# Side-chain substitutions in a minibinder against a chemotaxis methylesterase

The target is the chemotaxis response regulator protein-glutamate methylesterase of Sideroxyarcus emersonii, possibly a single domain of it.

Target sequence: MATKEILVVDDEVGIRELLSEILFDEGYRIHLAENAEQARKFRANHAPDLVLLDIWMPDTDGLTLLKEWVEQKLLTMPVIMMSGHGTIETAMEAMRIGASDFLEKPIALQKLLATVAKAIQQGVPAAVPVQHQPEAAQAESNKDGCIQTSLPLDLPLREAREHFDSLYFNYQMKKENGNISRIAEKAGIERTHLYRKLKQLGIKPLKKGSGEHQ

Starting binder: SEREAFMRFLRRAIAAYDRGPDDFFRFLRASAEEDEVYRYIYVLFFDGDARAGVRIFKRILRRLEREAQ

The two are predicted to dock like this:
Amino acid sequence: MATKEILVVDDEVGIRELLSEILFDEGYRIHLAENAEQARKFRANHAPDLVLLDIWMPDTDGLTLLKEWVEQKLLTMPVIMMSGHGTIETAMEAMRIGASDFLEKPIALQKLLATVAKAIQQGVPAAVPVQHQPEAAQAESNKDGCIQTSLPLDLPLREAREHFDSLYFNYQMKKENGNISRIAEKAGIERTHLYRKLKQLGIKPLKKGSGEHQ
Amino acid sequence: SEREAFMRFLRRAIAAYDRGPDDFFRFLRASAEEDEVYRYIYVLFFDGDARAGVRIFKRILRRLEREAQ
């Protein structure tokens, strides 16, 4: 059974060393990079099974590096973003780019280990995922059906719901290629209600009858 | 240096543990109030397993000391 390999990218020596030892104790092989340049050099020669990627680094931040890997077709493994100043908007941007998960520092040990194990188990295959079942296949990849995120529960309920709704409908818009009727069917709401909800959330419907309502 | 500061932190944490796990967490908590890096370290060990934490710190310190030679 092959040992899973993890690349940890973080500019703080204490964080890198601790994550390395913690994950080593869990049976992983750990590679370290202290900045984006070292991470680029590692990825040019290796494909790890998972990357832990700090967002706030000097010179090139982690979101920029993630985008580079997408553009270069090097995002072939799950990437978990880590941030000390994470907002729901930052988390949503990371997931939109292609991150498999987002963790806000400081991270409790149990949450870190669970998130890493889940991401490695689910993976991000280079080919089309085939995880279908007779009874409507579940979660082919992290991007297709499930996302782990932190919701701002300190907000009023309406605002917290809007954050979830934004995440849900952005996902459905991408998955259904902007097809309002199919999204409404999947969401279990009427098409007119969906259109109003999308406008409320600031999500533009693609070229579908919008001019006729003006 | 940042590496030397981290090694000093590890030595102090290990020494605090020799006086007991309460002293270990007290030291970690005090360090966390002064620096965001040490706040992250404190949260990683917050669930109260001081012995596991010290074992990890000792392994890191041994490795860093060997690399300095």

Every structure and outcome here is a computed prediction, and none comes from measurement.

## 1. Glu2→Arg

The Glu2→Arg variant is predicted to engage the target more strongly than the starting binder does. Glu2, in the binder's first helix, touches the target's Val13 but puts a negative charge near its Glu12. Arginine instead forms salt bridges with the target's Asp11 and Glu12, so the gain likely comes from turning repulsion into attraction. The binder's Phe45 also reaches target Ile22. This variant becomes the reference, the design on which further substitutions are made.

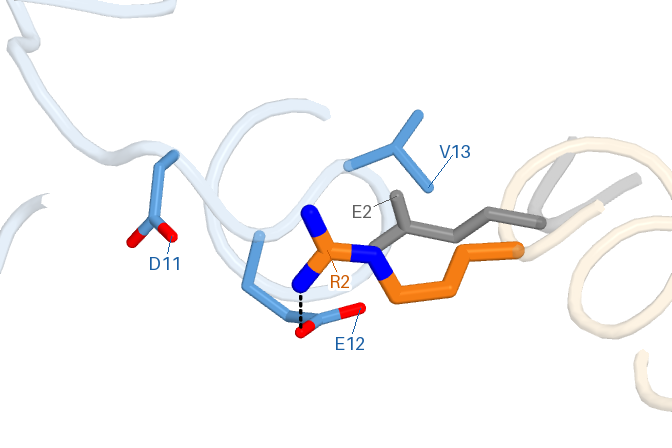
Glu2→Arg beside target Asp11, Glu12 and Val13, with the old side chain gray, the new one orange and target residues blue. Throughout, dashed lines are the polar contacts of just the one model drawn; the text follows the consensus of the predictions, so the two can differ.

## 2. Ile41→Asp

The Ile41→Asp variant loses predicted affinity. Ile41, in the binder's third helix, rests against the target's Leu18. With aspartate the binder shifts: the new residue lies by target Pro106, and the binder's Tyr42 meets Leu18. A charged carboxylate is probably a poor substitute on this hydrophobic surface, and the reference stands.

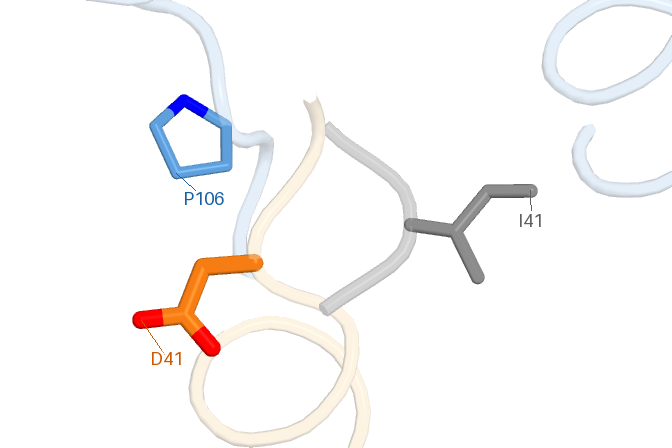
Ile41→Asp near target Pro106, with the old binder superimposed on the new pose.

## 3. Phe6→Pro

The model suggests that Phe6→Pro leaves affinity far lower than before. The ring of Phe6, in the binder's first helix, covers the target's Val13, Gly14 and Glu17. Proline makes no lasting contact, and the binder's Arg2 loses its salt bridges. Proline lacks the amide hydrogen that helices use for bonding, so it may distort this helix as well as removing the ring. Phe6 stays.

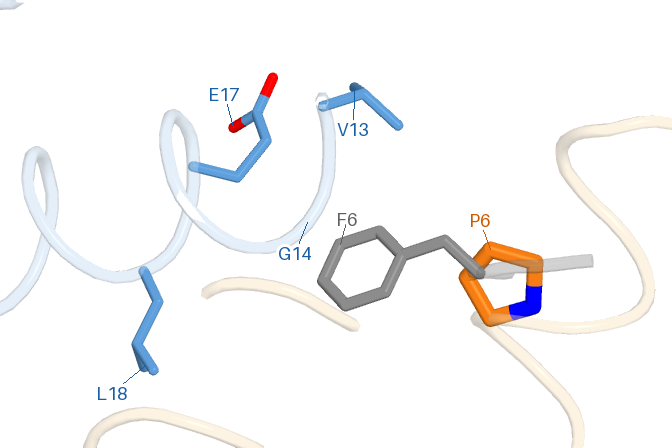
Phe6→Pro with target Val13, Gly14, Glu17 and Leu18.

## 4. Tyr40→Gln

If Tyr40→Gln is engineered into the binder, the target is expected to find it a much tighter partner. Tyr40, in the third helix, lies against the target's Ile15 and its loop residues Lys105, Pro106 and Ile107. Glutamine gives up Lys105, keeps the rest and adds a hydrogen bond to the Ile107 backbone. Its slim, flexible side chain plausibly satisfies that backbone without crowding the loop. The new reference carries Arg2 and Gln40.

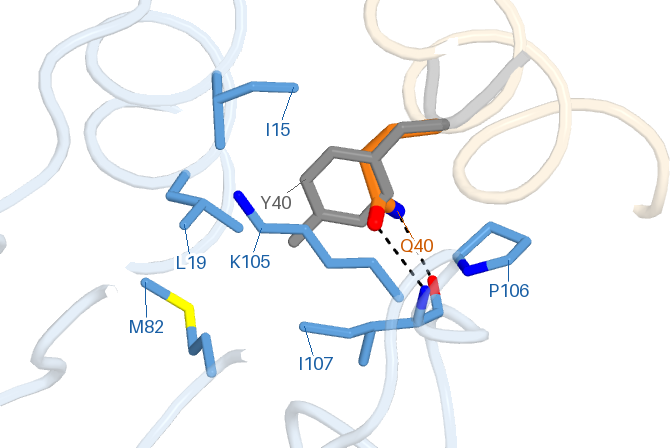
Tyr40→Gln among target Ile15, Leu19, Met82, Lys105, Pro106 and Ile107.

## 5. Ile56→Val

The Ile56→Val variant is predicted to bind less strongly than the reference. Ile56, in the binder's fourth helix, touches the target's Glu21, and so does valine. The binder's Leu44 even adds contacts with target Leu18 and Leu109, so the contacts do not explain the decline. Ile56 is retained.

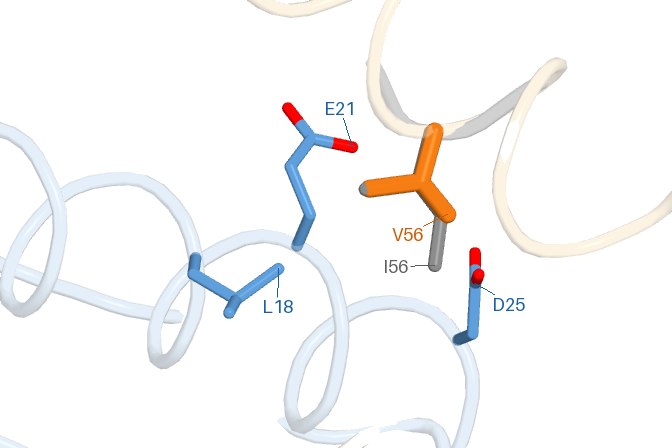
Ile56→Val near target Leu18, Glu21 and Asp25, with the old binder superimposed on the new pose.

## 6. Leu44→Val

Relative to the reference, Leu44→Val seems in the model to leave complex formation about the same. Leu44, in the binder's third helix, contacts the target's Ile22. Valine touches both Ile22 and Leu18, while the binder's Phe57 and Ile60 lose Leu18. These hydrophobic gains and losses may roughly cancel. The reference keeps leucine.

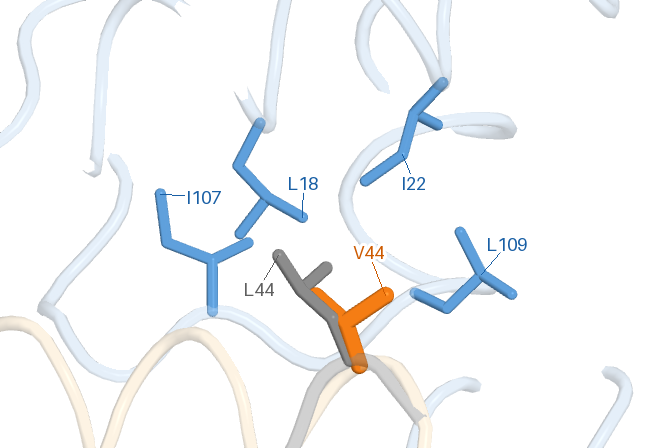
Leu44→Val with target Leu18, Ile22, Ile107 and Leu109, the old binder overlaid on the new pose.

## 7. Arg2→Phe

The Arg2→Phe variant is predicted to engage the target far less strongly than the reference does. The salt bridges to the target's Asp11 and Glu12 disappear, and the ring only grazes its Val13. The binder's Gln40 also loses its hydrogen bond to target Ile107. An uncharged ring cannot pair with carboxylates, which probably accounts for part of the drop. Arg2 remains.

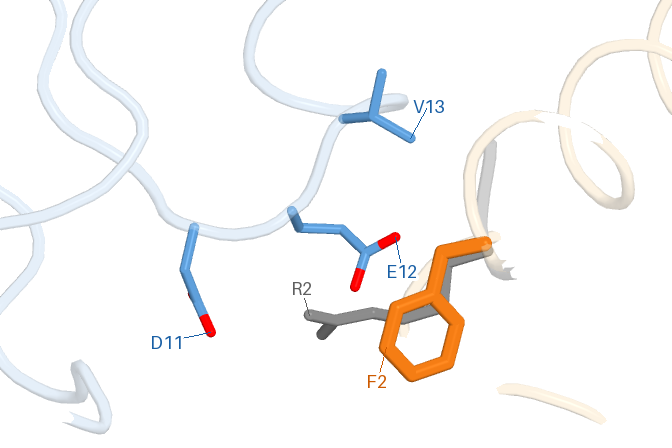
Arg2→Phe beside target Asp11, Glu12 and Val13.

## 8. Arg59→Tyr

The Arg59→Tyr variant loses computed affinity. From the binder's fourth helix, Arg59 forms salt bridges with the target's Glu21 and Asp25. Tyrosine merely leans on Glu21. This acidic face of the target helix appears to prefer a positive charge to a neutral ring, and the substitution is dropped.

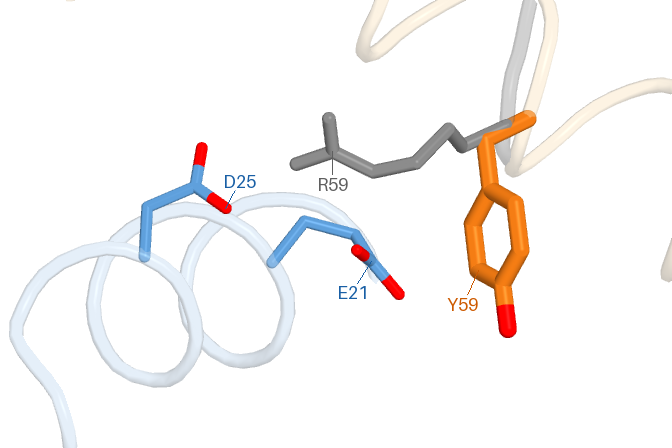
Arg59→Tyr opposite target Glu21 and Asp25.

## 9. Ile41→Phe

The model suggests that Ile41→Phe leaves affinity much lower than before. Phenylalanine keeps isoleucine's contact with the target's Leu18 and extends to its Gly14. The binder's Leu44 and Leu64 gain contacts, but its Phe57 and Ile60 part from Leu18. The ring may be too bulky for the space these residues share. Together with the aspartate result, this suggests that position 41 needs both hydrophobicity and a suitable shape, and isoleucine stays.

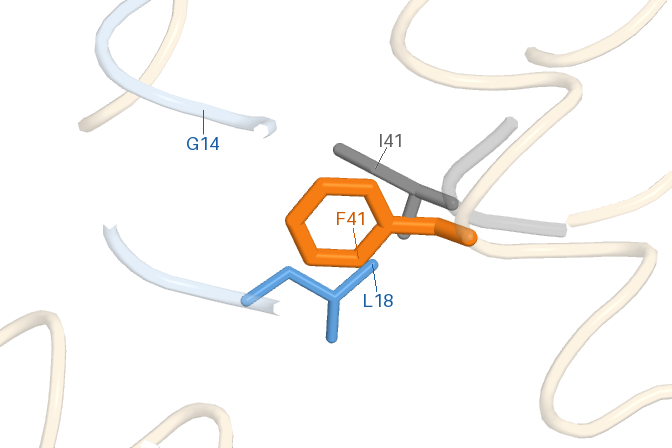
Ile41→Phe against target Gly14 and Leu18.

## 10. Ile56→Leu

With Ile56→Leu in the binder, the target is expected to find it a looser partner. Leucine still touches the target's Glu21. The binder's Leu44 gains target Leu18 and Leu109, while its Phe57 loses Leu18. Since valine also fares worse, isoleucine's particular length and branching may matter, though the contacts leave the cause open. The reference is unchanged.

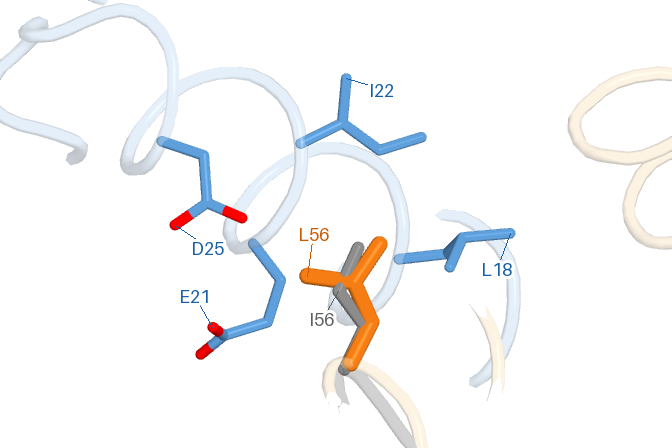
Ile56→Leu near target Leu18, Glu21, Ile22 and Asp25.

## 11. Val37→Phe

The Val37→Phe variant probably binds less strongly, according to the prediction. Val37, in the binder's third helix, sits against the target's Glu12 and Ile15. Phenylalanine keeps both and adds Gly14, so no missing contact explains the result. The larger side chain may simply fit less comfortably where the target's loop enters a helix. Valine is kept.

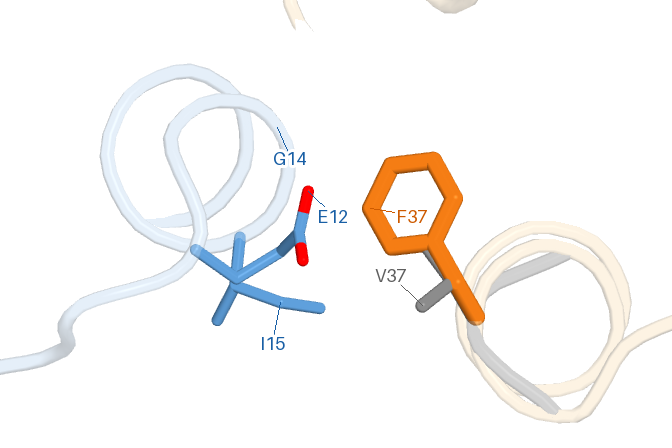
Val37→Phe with target Glu12, Gly14 and Ile15, the old binder overlaid on the new pose.

## 12. Arg2→Lys

Relative to the reference, Arg2→Lys seems to leave predicted complex formation essentially unaffected. Lysine keeps the salt bridge to the target's Glu12 but not the one to Asp11. Both basic residues do well where glutamate and phenylalanine do less well, which suggests that positive charge near Glu12 is the main requirement. Arginine stays in the reference.

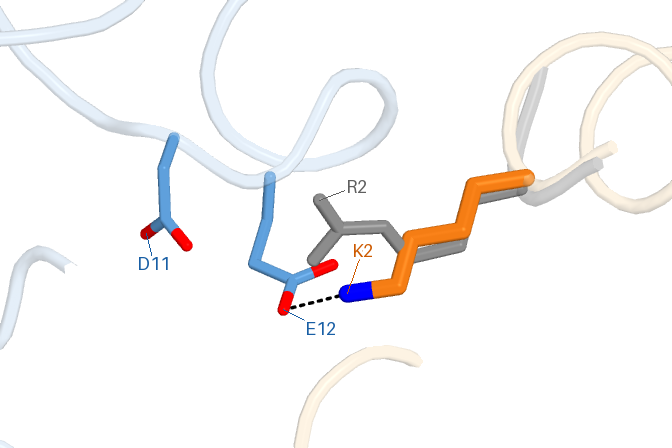
Arg2→Lys beside target Asp11 and Glu12.

## 13. Gln40→His

The Gln40→His variant is predicted to engage the target far more weakly than the reference does. Histidine retains glutamine's contacts with the target's Ile15, Pro106 and Ile107, including the backbone hydrogen bond, and adds Lys105. That bond alone therefore cannot explain glutamine's advantage. Histidine and tyrosine both have rigid rings and both touch Lys105, so a ring may fit this site poorly. Gln40 is retained.

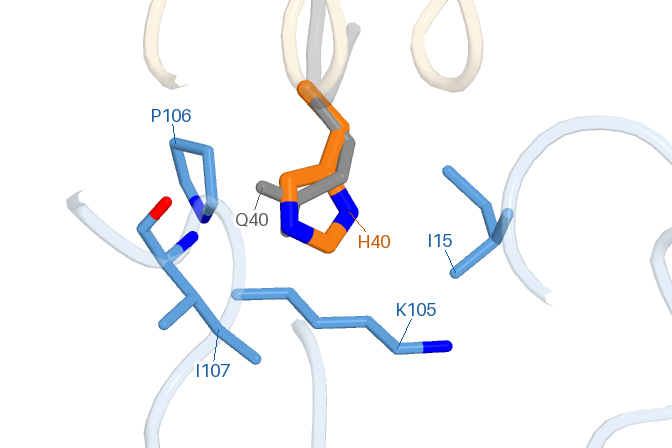
Gln40→His among target Ile15, Lys105, Pro106 and Ile107.

## 14. Ile60→Val

The Ile60→Val variant gains predicted affinity. Ile60, in the binder's fourth helix, touches the target's Glu17, Leu18 and Glu21, whereas the shorter valine touches only the glutamates. The binder's Leu44 now reaches target Leu19, and its Phe6 leaves Glu17. Removing a methylene may let the helices settle together better, although the contacts do not establish this. Val60 joins Arg2 and Gln40 in the reference.

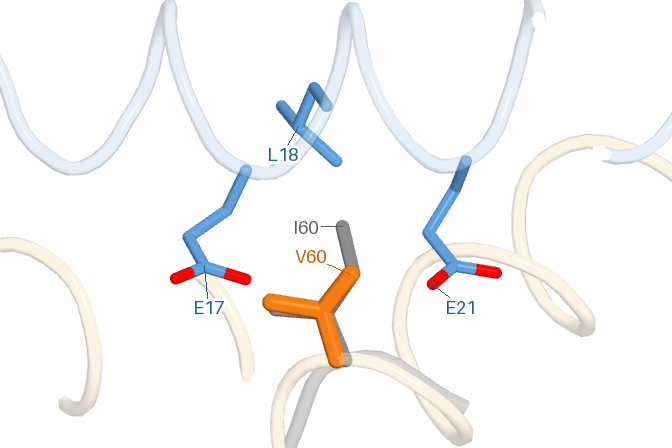
Ile60→Val against target Glu17, Leu18 and Glu21.

## 15. Ile41→Arg

The model suggests that Ile41→Arg leaves affinity far below that of the reference. Arginine abandons the target's Leu18 for a salt bridge with its Glu12, and the binder moves. The binder's Gln40 picks up target Gly84 and His85, but its Val37 loses Glu12 and Ile15 and its Phe6 loses Val13. The new ion pair apparently cannot repay the disrupted hydrophobic fit. Ile41 stays.

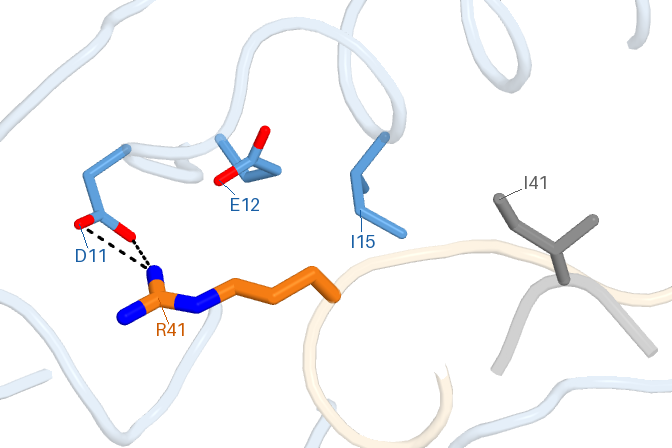
Ile41→Arg near target Asp11, Glu12 and Ile15, with the old binder superimposed on the new pose.

## What the target wants from a binder

The best design combines Glu2→Arg, Tyr40→Gln and Ile60→Val. It is predicted to bind far better than the starting binder, with a confidently modelled interface.

Final binder: SRREAFMRFLRRAIAAYDRGPDDFFRFLRASAEEDEVYRQIYVLFFDGDARAGVRIFKRVLRRLEREAQ

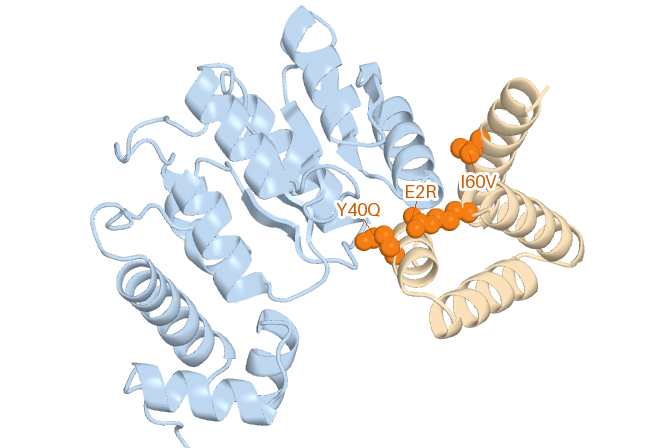
The final complex, with the target pale blue, the binder pale orange and the side chains that differ from the start as orange spheres.

The predictions favor a closely fitted hydrophobic center over the target's Ile15, Leu18, Leu19 and Ile22, supplied by the binder's Val37, Ile41, Leu44, Phe45 and Phe57. Position 41 is especially selective, preferring isoleucine to aspartate, arginine and phenylalanine, while position 44 accepts leucine or valine. Nearby, the binder does best with its Phe6 ring over target Val13, Gly14 and Leu18, and with isoleucine at 56 and valine at 60 facing target Glu21.

Around that center, they favor positive charge opposite the target's acids: arginine or lysine at binder position 2 for Glu12, and arginine at 59 for Glu21 and Asp25. The binder's Arg63, never varied, likewise pairs with target Glu17 and Glu21. Against the target loop containing Pro106 and Ile107, they favor glutamine at position 40, which bonds to the backbone without bringing a ring.

The predictions disfavor an acid at binder position 2, charge at 41, proline at 6, and rings at 2, 37, 40, 41 or 59. Added contacts are no guarantee of better predicted binding here, and matching charge and shape is the better guide.